The antibody Fv in this study covered a patch of FlgN, a flagellar protein from Rhodobacterales. The patch consisted of two neighboring helical stretches, rich in alanine, valine and leucine, and an adjoining loop that ran into a short strand. All structures and binding effects described here were predicted by computation, and none was measured.

Target sequence: MIVIDESQQEATATHEVADVVPVHDLLAACAREAARIALAAEKLDTSMGALLSHFAGKPDGVRTDDTHVRTLAQDLQDADRIRQELSGLARALNLAVAAQSMTALLSAEQVRTCTPLGTLQTRLLSQRSADNLSGSDRA

Starting Fv: VH: QVQLKESGPGLVAPSQSLSITCTVSGFSLTSNNVNWVRQPPEKGLEWLGMIIPDDFTVYNSALKSRLSITKDNSKSQVFLKMNSLQTDDTARYYCAMIKNFQGFAYWGQGTLVTVSA VL: NIMMTQSPSSLAVSAGEKVTMSCKSSQSLLLSELGINFLAWYQQKPGQSPKLLIYWASTRASGVPDRFTGSGSGTDFTLTINSVQTEDLAVYYCHQYFHGDTFGGGTKLEIK

In silico complex, binder last:
């Protein structure tokens, strides 16, 4: 009697049984993201306010300091990142709400398709139960 | 109006398999979950498992080796299979639905399954 | 796995009296990021299916009389019936639906 190779079956099952996340973990992550994005937006507002105050005091002919140009460039990048994060957060919330149950499971791939941003994907998937990664069951 | 109705075999012998059908109406299985709950005579409620729209299932860990939940979206039916029945599996079996994270608002009338030689 | 403990297991009161029953969870049912407890209460009258009374620990389901009040947070929860009526003869179950799904053992209410 040849024993079936469980390591090969587990590898195949791992690909078929992709990472899963309980809806309550995704909702908790979405709430943390909303708070983090709100703080990022407040920081951006303060930075832009300081830039506006600086340029309002500068008449024609005055060169912009290299520090101010870098700050403006960073602020534009931050604004774009906040917009993308909000779009991904909205899609993740819609995904979670559609499940209608805190104990329902979603695939990690469904969550990843909510956003192209790898750092947001990682944060939305944080605190998943590691013991549920090999199947849809809970222990 | 949301309705769930269970249909099962009534009497089953020990060591056999149980198959119960939950027929639903008033909602779609493509967008809603169905849960299975049982209640032994004169005892409390025990959750068995859930199937969700993407065919993922979650099972009671104490019973998961014996349970299988499947569905047919086009027939509006959810199926519970339980293997290796024993007499202490005698219970009324319910299907139920949670909506909007609000607990089980919708229950079937339940079907009695008696496991006896 | 999470344990749900209800007390008392049974009680008997006269119509019009106030009833309080307890449900305790071995783990917190509060999703702190949202401020919501995922605990429900059900009424099961003899020969009937369970009926949802309370969800999110304290929100009454549609059509449930206001004499039924849920309270508590985290691990400790209470169902109160302020003026018990004869039709309230039932077993009452709590249900956690945050860490999987677990029912308490029930509290049987009898009316003298």

Binder residues carry H: for the heavy chain or L: for the light chain, and residues without a prefix belong to the target. Numbering runs sequentially along each chain and follows no antibody scheme.

In the starting model, H:Phe101 of CDR-H3 lay against Val23, Leu27, Val97 and the loop from Gln100 to Met102. CDR-H1 hydrogen-bonded to Gln100, and CDR-H2 covered Thr103 to Ser107 and reached Gln110. The light chain met the helix from His24 to Arg32, as well as Met102 and Thr103. This design was the first template, meaning the best design so far, from which each variant was made and against which it was judged.

The first variant combined H:Ile52 to Thr in CDR-H2 with L:His99 to Arg in CDR-L3, and it ranked better. The smaller threonine kept the packing on Ala104. The histidine had made no steady contact, whereas the long arginine reached His24. The pose shifted: H:Asn33 gained a hydrogen bond to the Ala99 backbone and H:Phe56 gained packing on Leu105, while L:Phe98 left His24. These new contacts may explain the gain, though neither mutation could be credited alone. Both were carried forward in the new template.

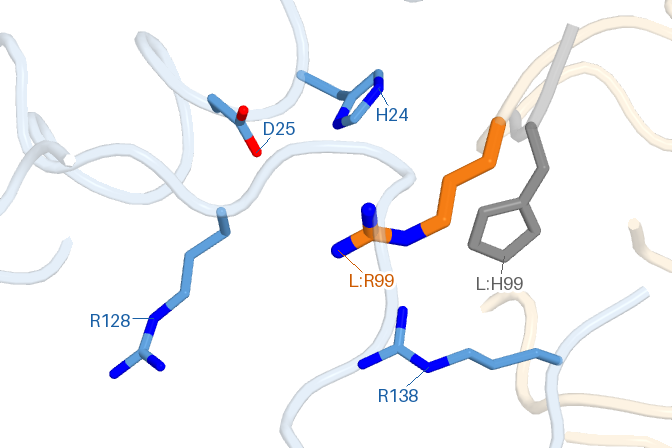
L:His99 to Arg near His24, Asp25, Arg128 and Arg138, with the old side chain in gray, the new one in orange and target residues in blue. The close-ups each come from a single predicted structure, whose polar contacts are dashed; only those that persist from model to model count as bonds in the text.

With H:Thr52 to Asn and L:Arg99 to Asp, predicted binding was greatly reduced. No reliable pose emerged to show what replaced the packing on Ala104 and His24. Asparagine lacks threonine's methyl group, and aspartate is much shorter than arginine and opposite in charge, so either contact could have suffered.

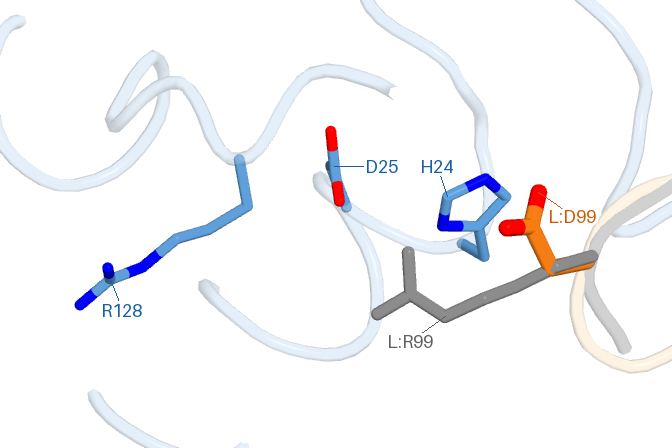
L:Arg99 to Asp, overlaid on the template pose beside His24, Asp25 and Arg128.

A variant pairing H:Asn32 to Tyr in CDR-H1 with H:Asn100 to Leu in CDR-H3 ranked far worse. The tyrosine rested against Gln100 without the hydrogen bond that asparagine had made. The leucine kept its position's bond to Gln100, which came from the binder backbone. In the shifted pose H:Ile98 packed on Ser101, but the added packing apparently did not make up for losing a polar partner of Gln100.

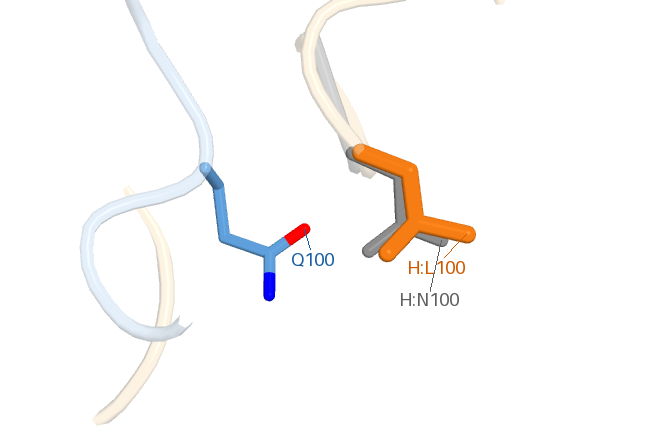
H:Asn100 to Leu beside Gln100, with the template overlaid on the new pose.

Predicted affinity fell steeply with H:Asn33 to Ser in CDR-H1 and H:Phe101 to Met, and the complex could not be modelled with confidence. Serine may have been too short to reach the Ala99 backbone as asparagine had. Methionine is hydrophobic but flexible, and it offers no flat ring to lay against Val23, Leu27 and Val97.

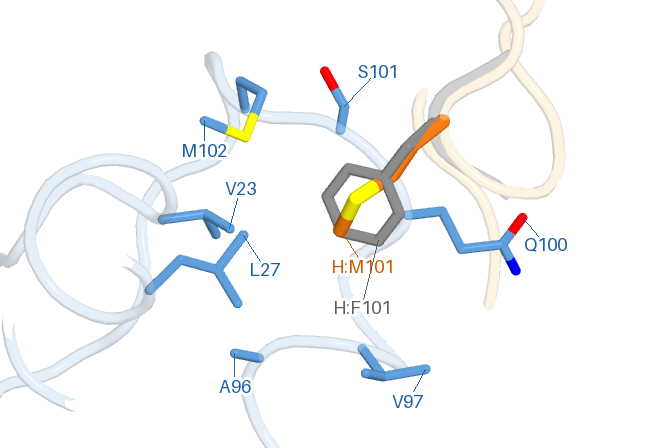
H:Phe101 to Met, overlaid on the template pose among Val23, Leu27, Val97 and Gln100 to Met102.

H:Asn33 to Ser, this time with H:Val58 to Ala in CDR-H2, was predicted to diminish binding sharply. The serine lost the bond to Ala99 and only grazed Ala104. The alanine gave up valine's packing on Thr103 and Leu105 and merely brushed the C-terminal Ala139. As the pose moved, H:Ile98 gained Ser101, but H:Asn32 lost its bond to Gln100 and H:Met50 left Thr103. Shortening both side chains seemed to loosen the hold on the whole loop.

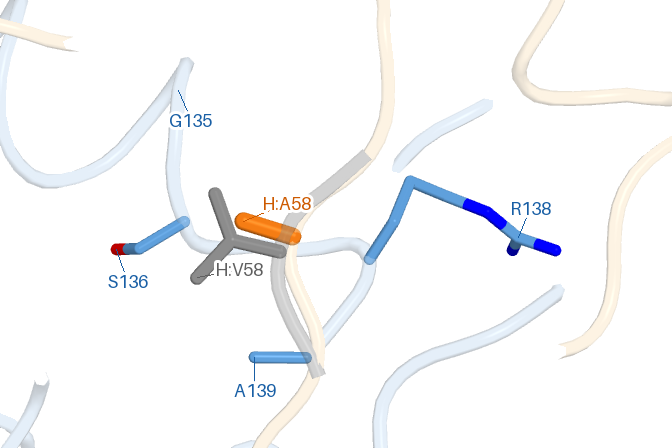
H:Val58 to Ala near Gly135, Ser136, Arg138 and Ala139, with the template overlaid on the new pose.

Next came H:Asn33 to Asp with H:Ile98 to Pro in CDR-H3, which ranked far below the template. The model gave no dependable pose. Aspartate has asparagine's shape but cannot ordinarily donate a hydrogen bond, which would matter if the partner was the Ala99 carbonyl. The isoleucine had only skimmed Gln100 and Ser101, so any harm from proline more likely came through the shape of CDR-H3.

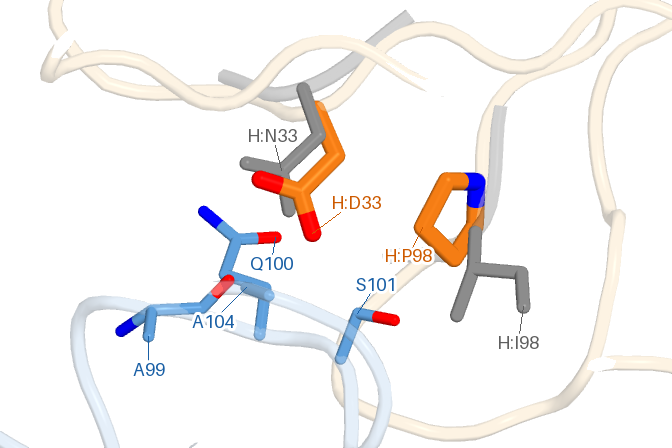
H:Asn33 to Asp and H:Ile98 to Pro, overlaid on the template pose near Ala99, Gln100, Ser101 and Ala104.

For H:Phe101 to Trp with L:Gly100 to Pro in CDR-L3, predicted binding dropped heavily. Tryptophan kept the phenylalanine's packing partners, added Ala96 and hydrogen-bonded to the Val97 backbone. However, the backbone-to-backbone bond with Gln100 disappeared, and H:Asn32 also lost Gln100 in the shifted pose. Proline, which has no backbone NH, lost glycine's bond to Thr103 and scarcely touched it. The result suggested that extra packing could not replace the hydrogen bonds along this loop.

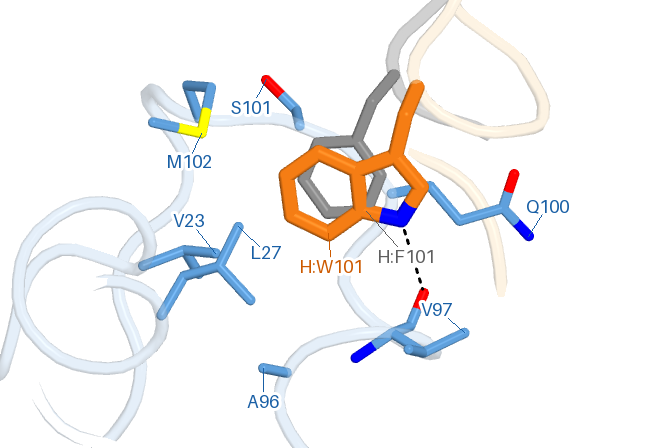
H:Phe101 to Trp among Val23, Leu27, Ala96, Val97 and Gln100 to Met102, with the template overlaid on the new pose.

The combination of H:Asn33 to Thr and L:Phe38 to His in CDR-L1 ranked much worse. Its pose was too uncertain to read. Threonine, like serine, may have fallen short of the Ala99 backbone, and histidine put a smaller, more polar ring where phenylalanine had packed on the hydrophobic Met102.

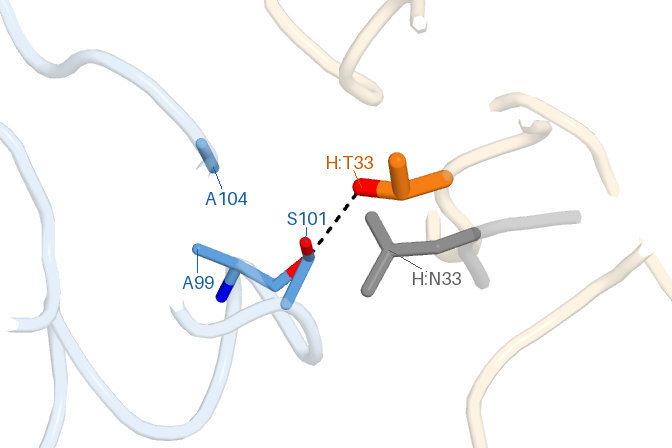
H:Asn33 to Thr near Ala99, Ser101 and Ala104.

When H:Phe56 to Asp in CDR-H2 was joined with L:Asp101 to Asn in CDR-L3, predicted affinity fell a long way. No trustworthy complex was obtained. The phenylalanine had covered Val20, Leu105, Leu106 and Ser107, a largely nonpolar strand surface that would be expected to suit a small, charged side chain poorly. The light-chain mutation removed the charge from a hydrogen-bond partner of Thr103, and its share of the loss was unknown.

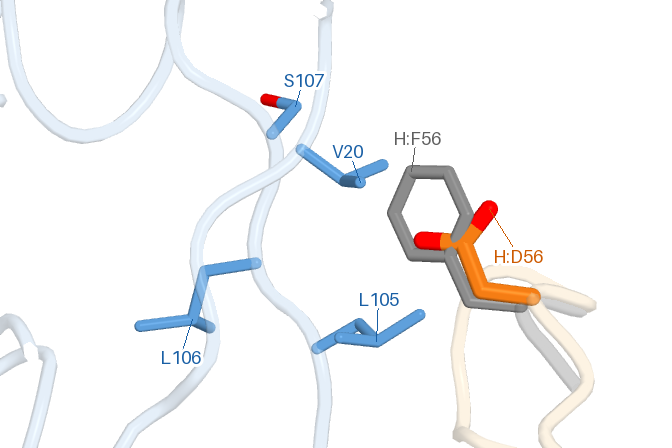
H:Phe56 to Asp, overlaid on the template pose against Val20, Leu105, Leu106 and Ser107.

H:Asn32 to Met together with H:Phe101 to Leu strongly reduced predicted binding. The variant had no well-defined pose. Methionine could not be expected to reproduce asparagine's hydrogen bond to Gln100, and leucine probably covered less of the hydrophobic surface between the helices and the loop than the ring had.

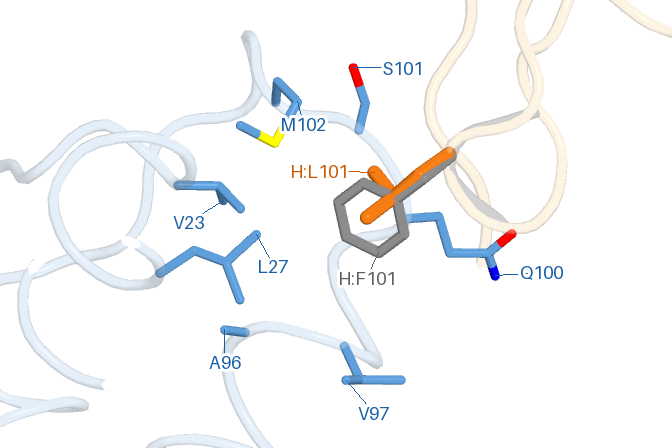
H:Phe101 to Leu, overlaid on the template pose among Val23, Leu27, Val97 and Gln100 to Met102.

A variant carrying H:Thr52 to Tyr and L:Gly100 to Gln ranked far worse and could not be placed reliably on the target. Tyrosine may have been too bulky for the spot against Ala104. Glutamine added a side chain where glycine's backbone had bonded to Thr103, possibly crowding that close approach.

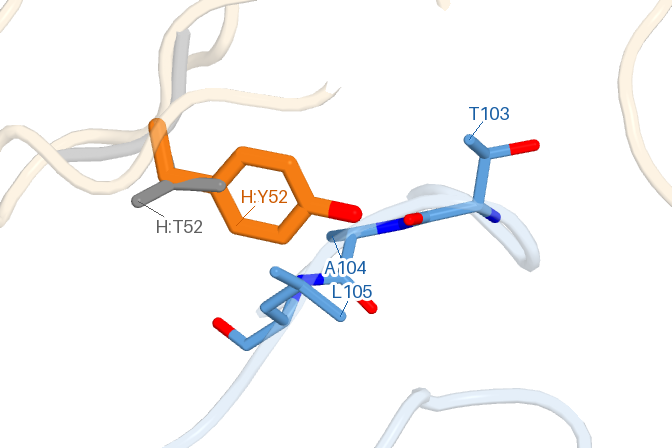
H:Thr52 to Tyr, overlaid on the template pose beside Thr103, Ala104 and Leu105.

H:Phe101 to Tyr and L:Arg99 to Thr were together predicted to diminish binding severely. The pose was again uncertain. Tyrosine kept the ring but would have brought a hydroxyl into a mostly nonpolar site, while threonine was probably too short to reach His24 as arginine had.

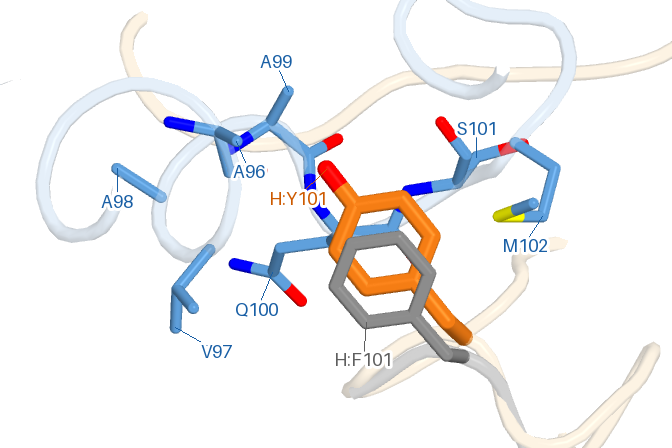
H:Phe101 to Tyr, overlaid on the template pose beside Ala96 to Met102.

With H:Lys99 to Gln in CDR-H3 and L:Asp101 to Glu, predicted binding was improved. Glutamine, like the lysine before it, made only glancing contact with Gln100, and glutamate kept the hydrogen bond to Thr103. The pose shifted, but the contacts did not explain the gain. The longer acid may have reached Thr103 more comfortably, or removing the lysine's charge may have helped. This variant became the template, with both mutations retained.

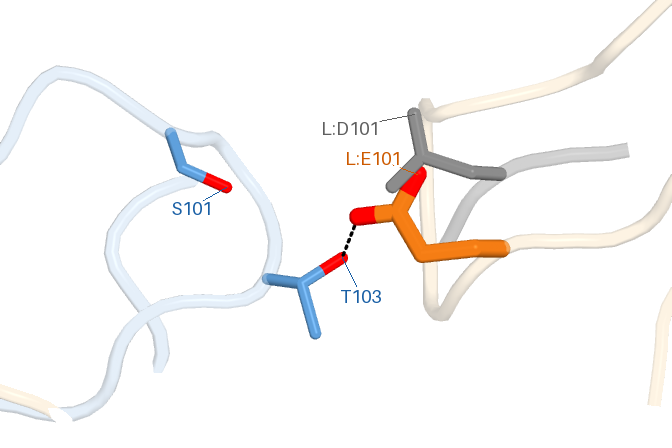
L:Asp101 to Glu near Ser101 and Thr103.

H:Asp55 to Trp and H:Tyr59 to Ser, both in CDR-H2, left predicted binding essentially unchanged. Neither original residue had steady contact with the target. Although the pose moved, the tryptophan only brushed Ile4 and the serine still made no lasting contact, which suggested that both positions lay outside the working interface. The template was kept.

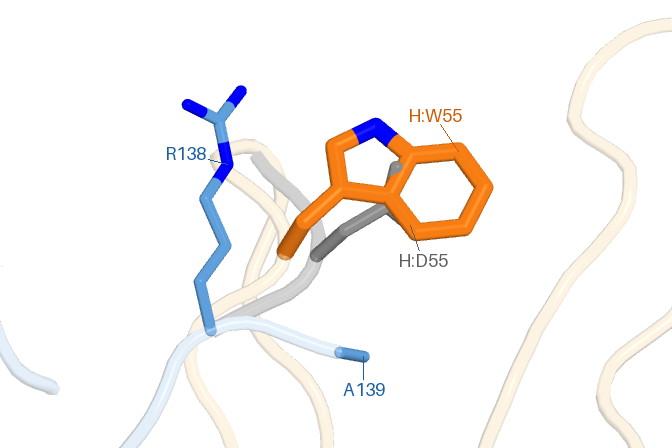
H:Asp55 to Trp near Arg138 and Ala139.

The variant with L:Leu34 to Gly in CDR-L1 and L:Phe98 to Tyr in CDR-L3 ranked about level with the template. Glycine lost the packing on Ala31, while tyrosine preserved the ring's contact with Met102. L:Glu33 stopped packing on Ala28 and Ala31, H:Asp54 lost its bond to Gln110, and the H:Ser31 backbone gained one to Gln100. Either the lost contacts contributed little or other changes offset them. Neither mutation was adopted.

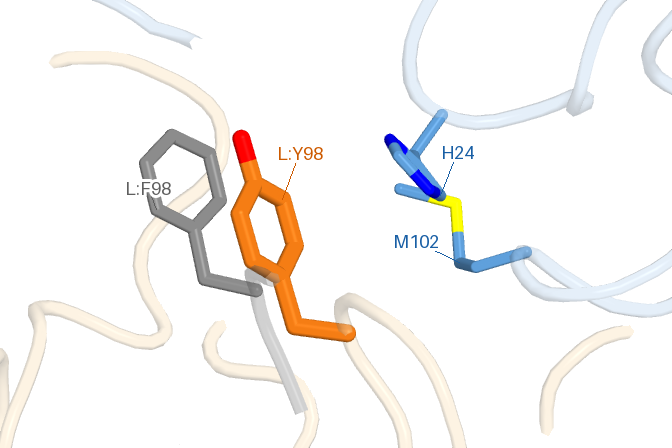
L:Phe98 to Tyr beside His24 and Met102.

Combining H:Asn33 to Asp with H:Thr52 to Leu made predicted affinity fall sharply. The aspartate lost the bond to the Ala99 backbone and sat only loosely against Ala99, Ser101 and Ala104. Leucine still packed on Ala104, but H:Met50 lost that contact, H:Phe56 left Val20 and H:Asp54 lost Gln110. The missing backbone bond was a plausible cause, and the larger leucine may also have displaced its CDR-H2 neighbors.

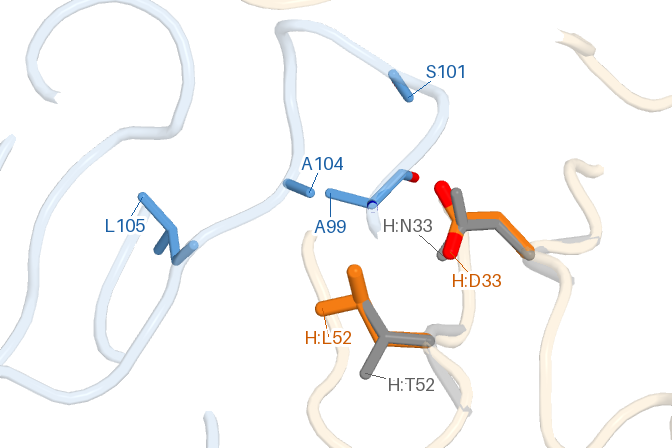
H:Asn33 to Asp and H:Thr52 to Leu near Ala99, Ser101, Ala104 and Leu105, with the template overlaid on the new pose.

The best design overall carried H:Ile52 to Thr, H:Lys99 to Gln, L:His99 to Arg and L:Asp101 to Glu. It ranked better than the starting Fv, and its interface was predicted with moderate confidence.

Final Fv: VH: QVQLKESGPGLVAPSQSLSITCTVSGFSLTSNNVNWVRQPPEKGLEWLGMITPDDFTVYNSALKSRLSITKDNSKSQVFLKMNSLQTDDTARYYCAMIQNFQGFAYWGQGTLVTVSA VL: NIMMTQSPSSLAVSAGEKVTMSCKSSQSLLLSELGINFLAWYQQKPGQSPKLLIYWASTRASGVPDRFTGSGSGTDFTLTINSVQTEDLAVYYCHQYFRGETFGGGTKLEIK

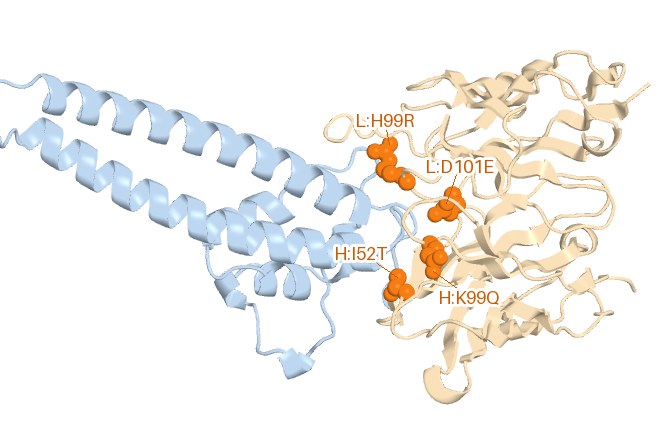
The whole final complex, with the target in pale blue, the binder in pale orange and side chains that differ from the start as orange spheres.

Because mutations always came in pairs, preferences at single positions remained inferences. The predictions favored a binder that held the stretch from Ala99 to Thr103 with hydrogen bonds: asparagines at H:32 and H:33 for Gln100 and the Ala99 backbone, the CDR-H3 backbone for Gln100, and glycine at L:100 with an acid at L:101 for Thr103. Around those bonds they favored phenylalanine at H:101 against Val23, Leu27 and Val97, phenylalanine at H:56 and valine at H:58 on the strand, and aromatic rings at L:38 and L:98 on Met102. The best design also had a compact threonine at H:52 against Ala104, a long arginine at L:99 against His24, and L:Glu33 in a salt bridge with Arg32.

The predictions disfavored every variant that replaced H:Asn32, H:Asn33, H:Phe101 or L:Gly100, even with a similar residue. They also went against variants with larger side chains in place of H:Thr52, shorter ones in place of L:Arg99, a charge on the nonpolar strand, or proline in the third CDRs. Changes at H:55, H:59 and L:34, and tyrosine at L:98, were tolerated but brought no predicted benefit.